The target is an Ig-like domain-containing protein, and the sequence here may be just one domain of it.

Target sequence: MNKIRFILGEDKHVKLLVRSPNDEPFTILTASYELARYTDIVVQGECDINEHYLDCKIAPKEKGTHILEVTYTVADSIRKARIEVEVV

The site lies mostly on strands, spanning target residues T27 to E34 and Q44 to I49, with target I41 alongside. The binder is a 120-residue nanobody, numbered sequentially along the chain rather than by an antibody scheme.

Starting nanobody: EVQLVESGGGVVQPGGSLRLSCAASGFTIGDYAMYWYRQAAGIERELIARIQSSGSIYYVDSVKGRFTISRDNSENTMYLQMNSLRAEDTGLYYCAKWRFSPGGGVHMIWGQGTLVTVSS

Predicted complex (target, then binder):
């Protein structure tokens, strides 16, 4: 799982590159994120879609370890990616 | 209260044009990604166009070059200009946006739909 670090009070862009097997062409149709600490959703929003990059602007509200879960759709598939976010 | 209301549907001949409107209330339309979906009888809703808050636009291949998505922030309204209409464009057209629930969860909010019928 990828890990990233924030300082509390920061508002930063988290960018993910989505890849397809065998470099087949695909289009990302929708994307959103949830930032959770334990079981509590702390922040949520839309991800901006720039071709195959998902750009999620995140402003964590508290210190500690969070999971950023990005949900996106490709054709008829719902896909998820998770990133550990440590806020100090 | 967030609402989306579609209008502008109707019956047209193949090769004709229609302009759909999606009037939004309860939020500022320019702050969100806005979507057009269509649903033919017996088929799941299909995303056909998207305009992001950044202004970036997506079209599904079957409508590219024929349909144009736009928005007018002063009227809080999104549009879909449909040209060169074909029989396969027949269906219910919906506008949509994400809604984020307090405490977690994201869901699409839909309008009631506006019917487009393309027949000779």
């Amino acid at each position: 799982m990828n890990k990233i670090r924030f300082i509390l009070g920061e508002d930063k862009h988290v960018k993910l590159l989505v890849r397809s097997p065998n470099d087949e062409p695909f289009t990302i149709l929708t994307a959103s994120y949830e930032l959770a600490r334990y079981t509590d959703i702390v922040v949520q929003g839309e991800c901006d879609i720039n071709e195959h990059y998902l750009d999620c602007k995140i402003a964590p509200k508290e210190k500690g370890t969070h999971i950023l879960e990005v949900t996106y759709t490709v054709a008829d598939s719902i896909r998820k990616a998770r990133i550990e976010v440590e806020v100090v | 209260e967030v609402q989306l209301v579609e209008s502008g549907g109707g019956v047209v001949q193949p090769g004709g044009s229609l302009r759909l409107s999606c009037a939004a209330s309860g939020f500022t339309i320019g702050d969100y990604a806005m979507y057009w979906y269509r649903q033919a009888a017996g088929i799941e809703r299909e995303l056909i166009a998207r305009i992001q808050s950044s202004g970036s636009i997506y079209y599904v291949d079957s409508v590219k070059g024929r349909f144009t998505i736009s928005r007018d922030n002063s009227e809080n309204t999104m549009y879909l200009q449909m040209n060169s209409l074909r029989a396969e464009d027949t269906g219910l057209y919906y506008c949509a946006k994400w809604r984020f629930s307090p405490g977690g969860g994201v869901h699409m909010i839909w309008g009631q739909g506006t019917l487009v019928t393309v027949s000779s």

At the outset, the binder's CDR1 loop meets target T30 and E46, CDR2 meets target T27 to L29, D48 and I49, and CDR3 reaches target T30, S32, E34 and Q44 to E46. All structures and outcomes here come from computer modelling of the interface, not from measurement. Each candidate changes the binder and is compared with the parent sequence, the best design so far.

## Candidate 1: F100N

What happens when F100 in CDR3 becomes asparagine?

Prediction: F100N is predicted to impair binding. The phenylalanine ring lies across target S32, Q44, G45 and E46, whereas the variant cannot be placed reliably on the target. A small amide probably cannot cover that surface as the ring does.

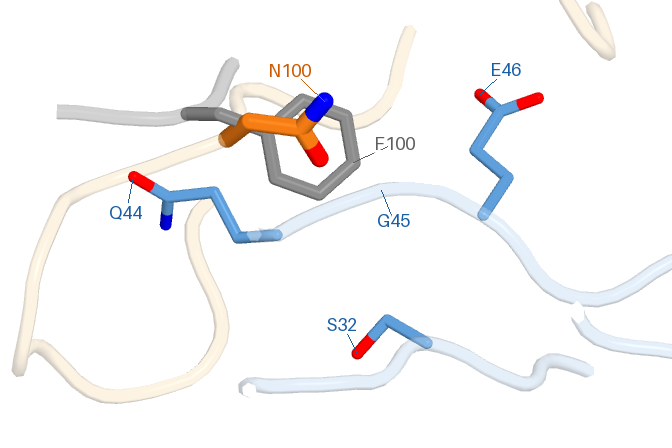
F100N laid onto the parent's pose, with the old side chain gray, the new one orange and target S32, Q44, G45 and E46 blue. Dashes in these pictures mark polar contacts in a single prediction; some don't hold up in repeat predictions, and the text doesn't count them.

## Candidate 2: A33N

How does A33N, which adds an amide to CDR1, fare?

Prediction: Binding is predicted to improve, and A33N is carried forward. Asparagine keeps alanine's backbone hydrogen bond to target E46, now rests against that residue and bonds to the backbone of target C47. Binder Y35 also gains a hydrogen bond to target E46. A short amide seems well suited to this exposed backbone.

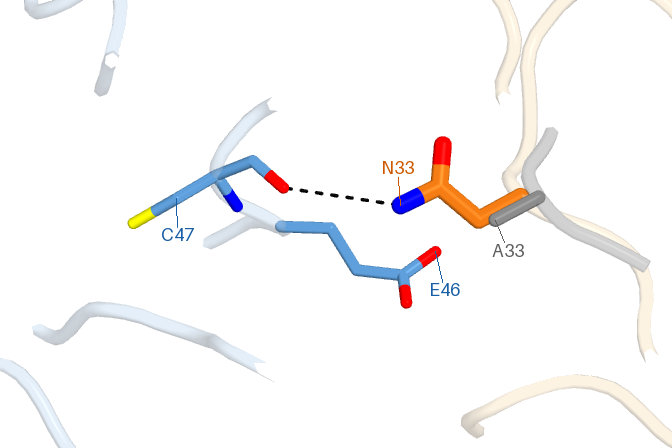
A33N beside target E46 and C47.

## Candidate 3: V106N

What does V106N do in CDR3?

Prediction: Modelled binding is about the same, so the parent sequence stays. Valine only grazes target S32, and asparagine only grazes target S32 and E34. Neither appears engaged enough for polarity to matter.

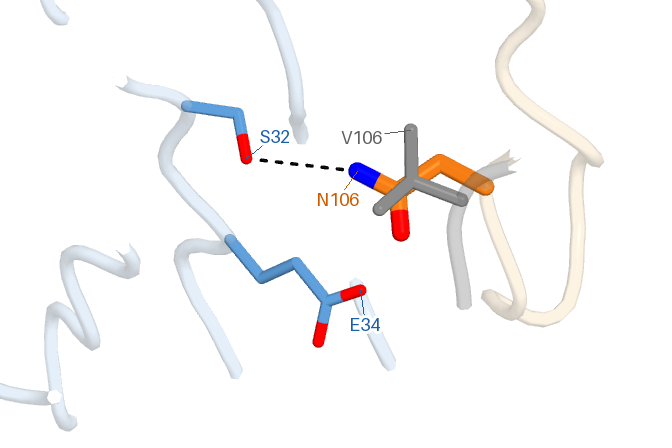
V106N with target S32 and E34.

## Candidate 4: S56N

What follows from S56N in CDR2?

Prediction: The change is expected to leave binding much as it was, and is not kept. Serine brushes target D48, while asparagine hydrogen-bonds to the backbone of target I49. The new bond may merely repay the cost of taking the amide out of water.

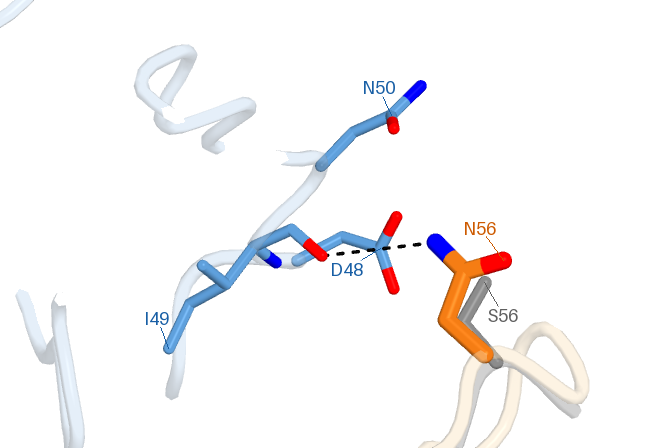
S56N near target D48, I49 and N50.

## Candidate 5: G105Y

What if G105Y puts an aromatic ring on this CDR3 glycine?

Prediction: It is predicted to impair binding severely. Glycine's backbone hydrogen-bonds to target E34, but tyrosine holds no lasting contact. The loop may need glycine's small size or flexibility to make this approach.

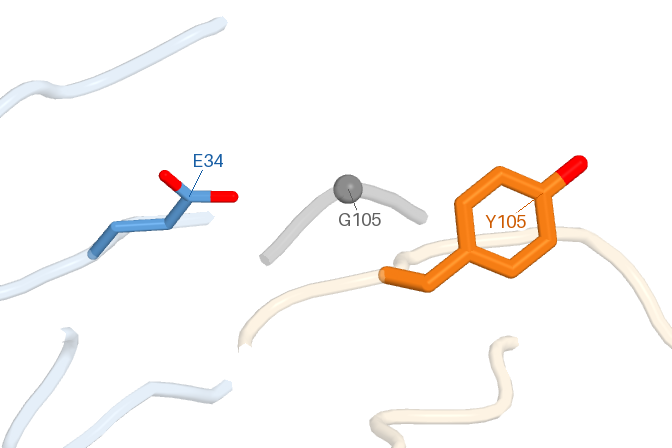
G105Y and target E34.

## Candidate 6: G105D

How does the smaller, acidic G105D compare with the parent sequence?

Prediction: G105D is predicted to impair binding. The backbone bond to target E34 disappears, leaving a glancing touch on target Q44. Charge repulsion could contribute, but neutral tyrosine loses the same bond, which points to a need for glycine itself.

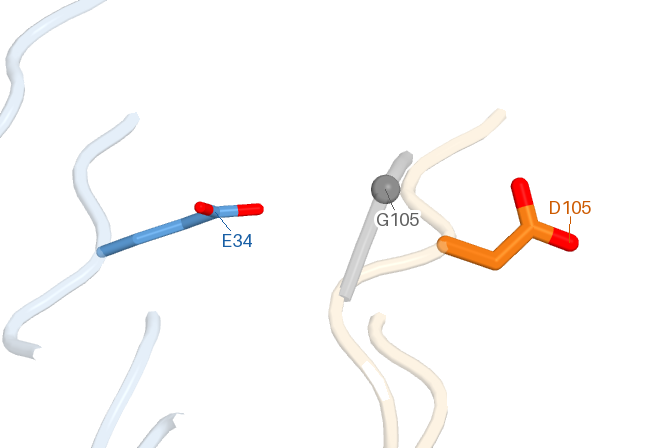
G105D and target E34.

## Candidate 7: R50I+F100N

What results from pairing R50I in CDR2 with F100N in CDR3?

Prediction: The pair is predicted to impair binding greatly, and no dependable pose emerges. In the parent, binder R50 hydrogen-bonds to the backbone of target I28 and L29 and leans on target I49. An isoleucine side chain cannot donate such bonds, and the ring covering target Q44 to E46 is gone too. R50I is not tested alone, so its share is uncertain.

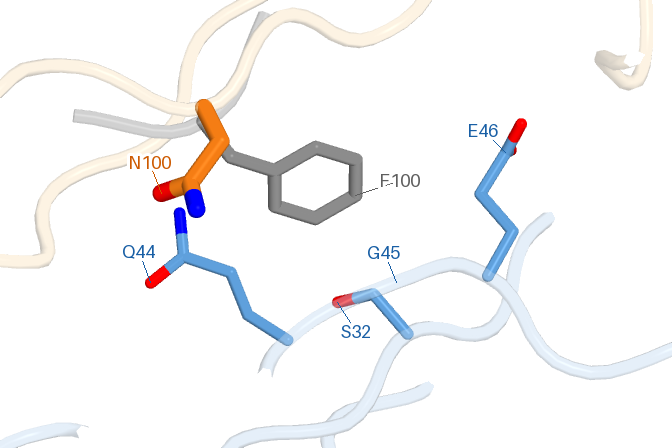
F100N from this candidate laid onto the parent's pose, with target S32, Q44, G45 and E46.

## Candidate 8: Y32R+W98Y

How do Y32R in CDR1 and W98Y in CDR3 act together?

Prediction: They are predicted to improve binding, and both join the parent sequence. Binder Y98 retains tryptophan's packing against target T30 and E46 and adds a hydrogen bond to that threonine, while binder V106 settles against target E34. Position 32 only skims target E46 before and after. A smaller ring may fit better, or arginine may complement the acidic surface, but neither can be credited separately.

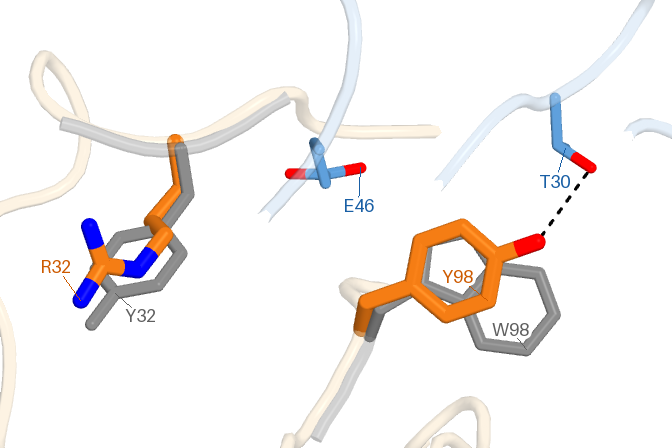
Y32R+W98Y with target T30 and E46.

## Candidate 9: Q52N

What is the effect of shortening a CDR2 amide with Q52N?

Prediction: This is predicted to impair binding. Hydrogen bonds to target D48 and the backbone of target I49 survive, but packing against that isoleucine is lost, as is binder V106's contact with target E34. Glutamine's extra methylene probably supplies useful nonpolar contact.

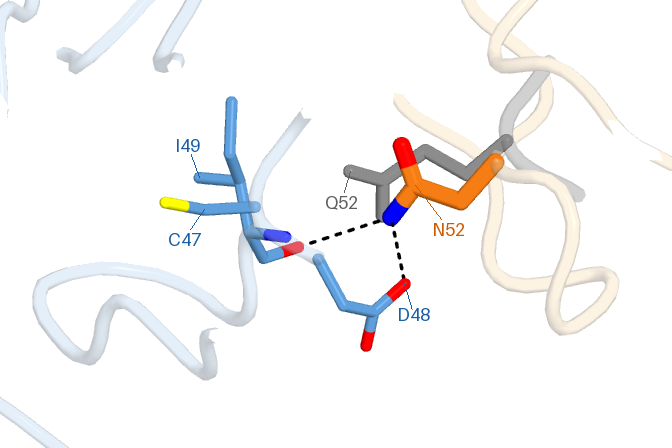
Q52N beside target C47, D48 and I49.

## Candidate 10: Q52N+S53K

What if Q52N comes with the neighbouring change S53K?

Prediction: Computed binding holds about level, and the pair is not adopted. Binder N52 again lacks packing against target I49. Where serine had no steady partner, binder K53 forms a salt bridge with target D48 and bonds to the backbone of target E46. Binder S56 also bonds to target N50. These gains plausibly offset the shorter amide.

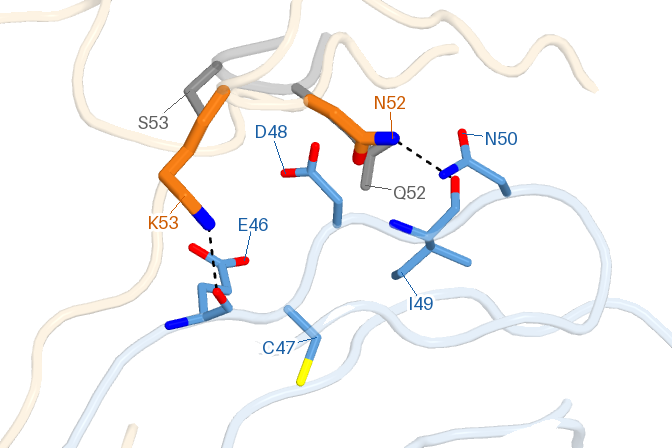
Q52N+S53K with target E46 to N50.

## Candidate 11: S53K

What does S53K do alone?

Prediction: Binding is predicted to be essentially unchanged, so serine stays. With binder Q52 present, neither serine nor lysine engages the target consistently. The lysine's salt bridge apparently depends on its neighbour.

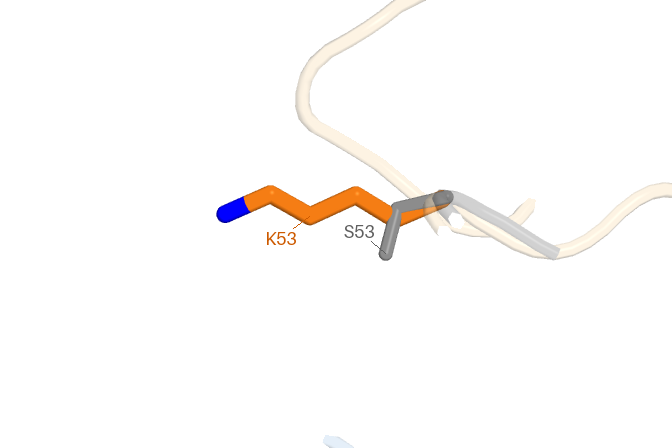
S53K, with no target residue near enough to draw.

## Candidate 12: N33P

How does CDR1 respond to N33P?

Prediction: Proline is predicted to impair binding sharply. It still lies against target E46 but loses the backbone hydrogen bond, probably because it has no backbone NH to donate. Binder Q52 and S54 also lose their bonds to target D48, suggesting a disturbance that spreads to CDR2.

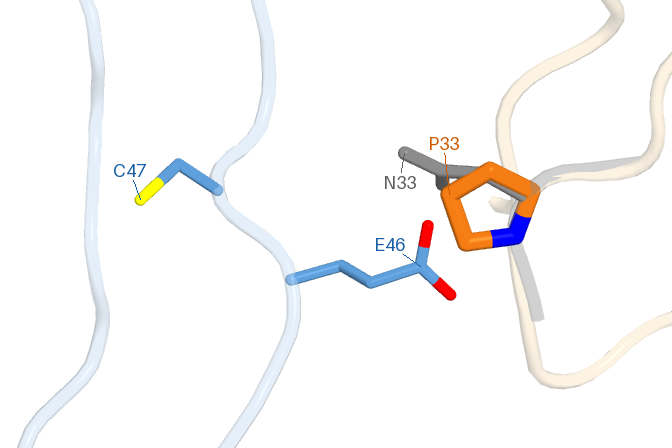
N33P beside target E46 and C47.

## Candidate 13: F100S+V106H

What comes of making F100S and V106H together in CDR3?

Prediction: A large impairment of binding is predicted. Histidine bonds to target S32 and extends valine's packing from target E34 to target Y33 and T71. Serine, however, scarcely reaches target Q44, where the ring covered target Q44 to E46. Binder Y98 lets go of target T30, and binder G105 loses its bond to target E34. Given F100N, the missing ring is a likely cause, though it is not isolated here.

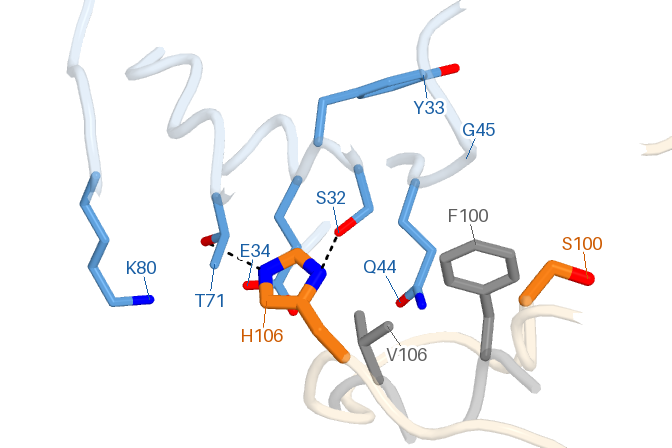
F100S+V106H with target S32, Y33, E34, Q44, G45, T71 and K80.

## Candidate 14: G104I

What does the branched side chain of G104I do to CDR3?

Prediction: G104I is predicted to impair binding. Glycine's faint contacts with target E34, I41 and Q44 vanish, and neighbouring binder G105 loses its backbone bond to target E34. A residue with little contact of its own may still set the loop's shape.

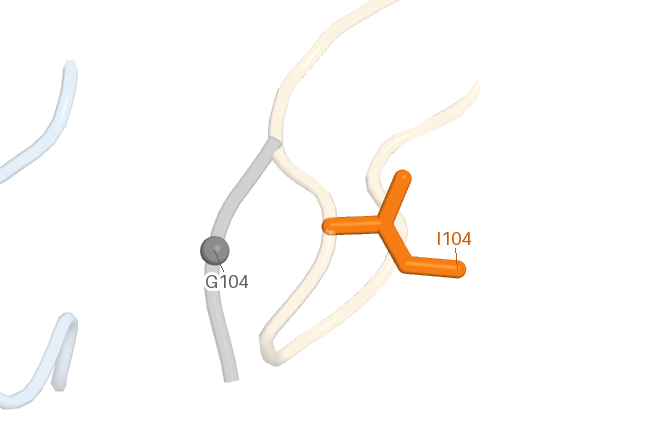
G104I with the old binder laid onto the new pose and no target residue near enough to draw.

## Candidate 15: S54V

What happens when S54V makes a CDR2 position nonpolar?

Prediction: The change is expected to impair binding. Serine hydrogen-bonds to target D48, which valine hardly touches, and binder Q52 loses its bond to the same residue. That carboxylate seems to prefer polar donors around it.

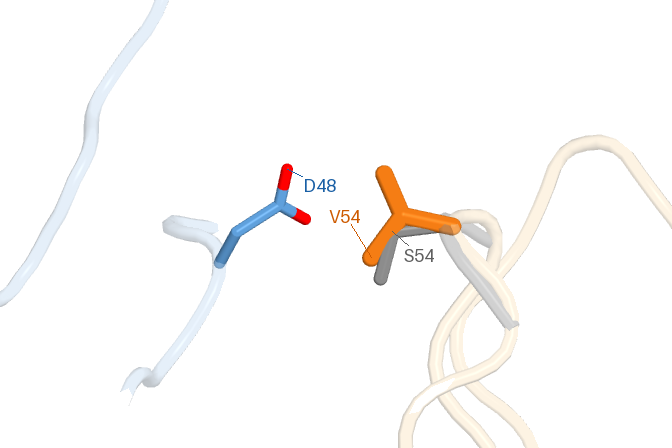
S54V and target D48.

## Candidate 16: Y35E+G104S

How do Y35E in CDR1 and G104S in CDR3 fare together?

Prediction: They are predicted to impair binding greatly. Tyrosine rests on target T30 and bonds to target E46, whereas glutamate merely grazes target L29. Binder S104 finds no steady partner. The nanobody shifts, losing hydrogen bonds to target D48 and T30. Ring loss, repulsion from the acidic site and an altered loop could all contribute.

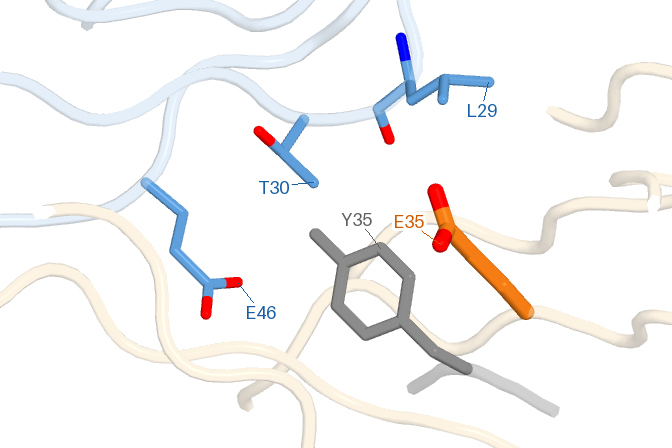
Y35E with target L29, T30 and E46.

## Candidate 17: Y98L

What if Y98L replaces this CDR3 ring with an aliphatic side chain?

Prediction: Y98L is predicted to improve binding and enters the parent sequence. Leucine keeps the packing against target T30 and E46 without tyrosine's hydrogen bond. Binder Y35 loses its bond to target E46, and some packing on target D48 and L29 goes too. The contacts do not explain the gain, though leucine may simply fit more comfortably.

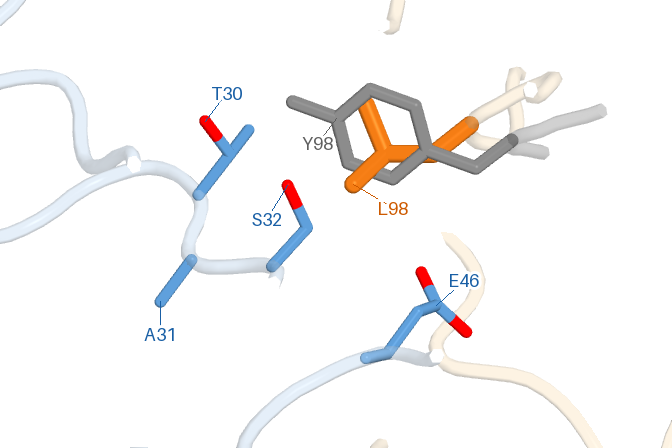
Y98L with target T30, A31, S32 and E46.

## Candidate 18: F100K

What does F100K do by bringing a positive charge near target E46?

Prediction: Lysine is predicted to impair binding. Of the ring's footprint on target S32, Q44, G45 and E46, it keeps only the glutamine, and no salt bridge forms. Binder G105 loses its bond to target E34, and new contacts with target K80, T73 and D48 do not compensate. As with asparagine and serine, the flat ring appears hard to replace.

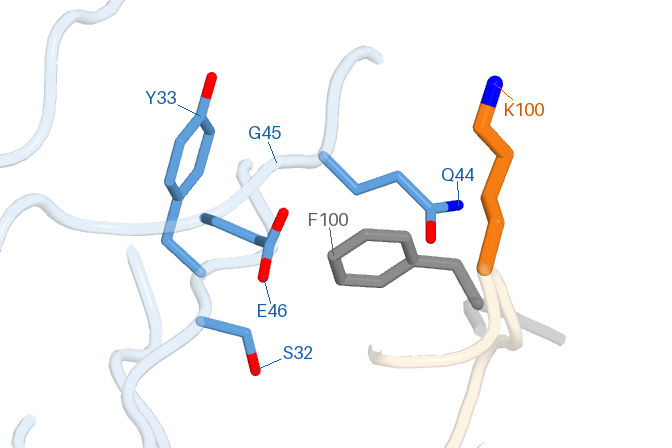
F100K with target S32, Y33, Q44, G45 and E46.

## The resulting design

The best design carries Y32R+A33N+W98L, reaching leucine by way of tyrosine, and is predicted to bind far better than the start.

Final nanobody: EVQLVESGGGVVQPGGSLRLSCAASGFTIGDRNMYWYRQAAGIERELIARIQSSGSIYYVDSVKGRFTISRDNSENTMYLQMNSLRAEDTGLYYCAKLRFSPGGGVHMIWGQGTLVTVSS

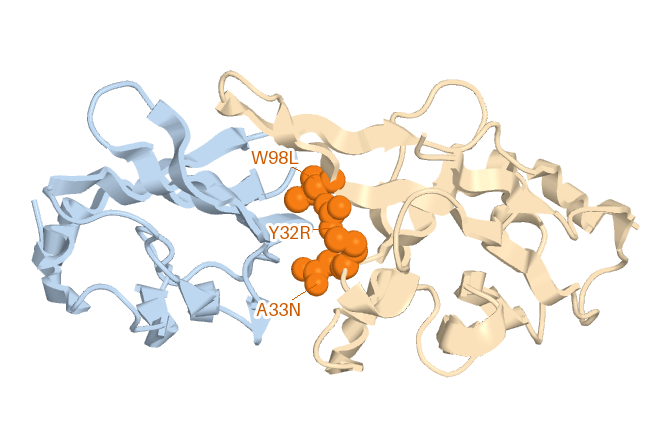
The whole final complex, with the target pale blue, the binder pale orange and the Y32R+A33N+W98L side chains as orange spheres.

In this confidently modelled interface, binder R32, N33, L98 and F100 gather around target E46. The predictions favor a flat aromatic ring at 100, leucine over the aromatics tried at 98, and asparagine at 33, bonding through both backbone and side chain. Binder R32 now forms a salt bridge with target E46, although its separate value is untested. Tyrosine at 35, against target T30, and arginine at 50, bonded to target backbone, look worth keeping, but each is changed only in a pair.

Around target D48 and I49, the predictions favor polar donors with suitable reach: glutamine at binder position 52 and serine at 54. Near target E34 they favor glycines at 104 and 105, which seem to let the binder's backbone make the contact. They disfavor proline at 33, valine at 54, side chains on those glycines and removal of the ring at 100, and they do not reliably reward an added hydrogen bond or positive charge.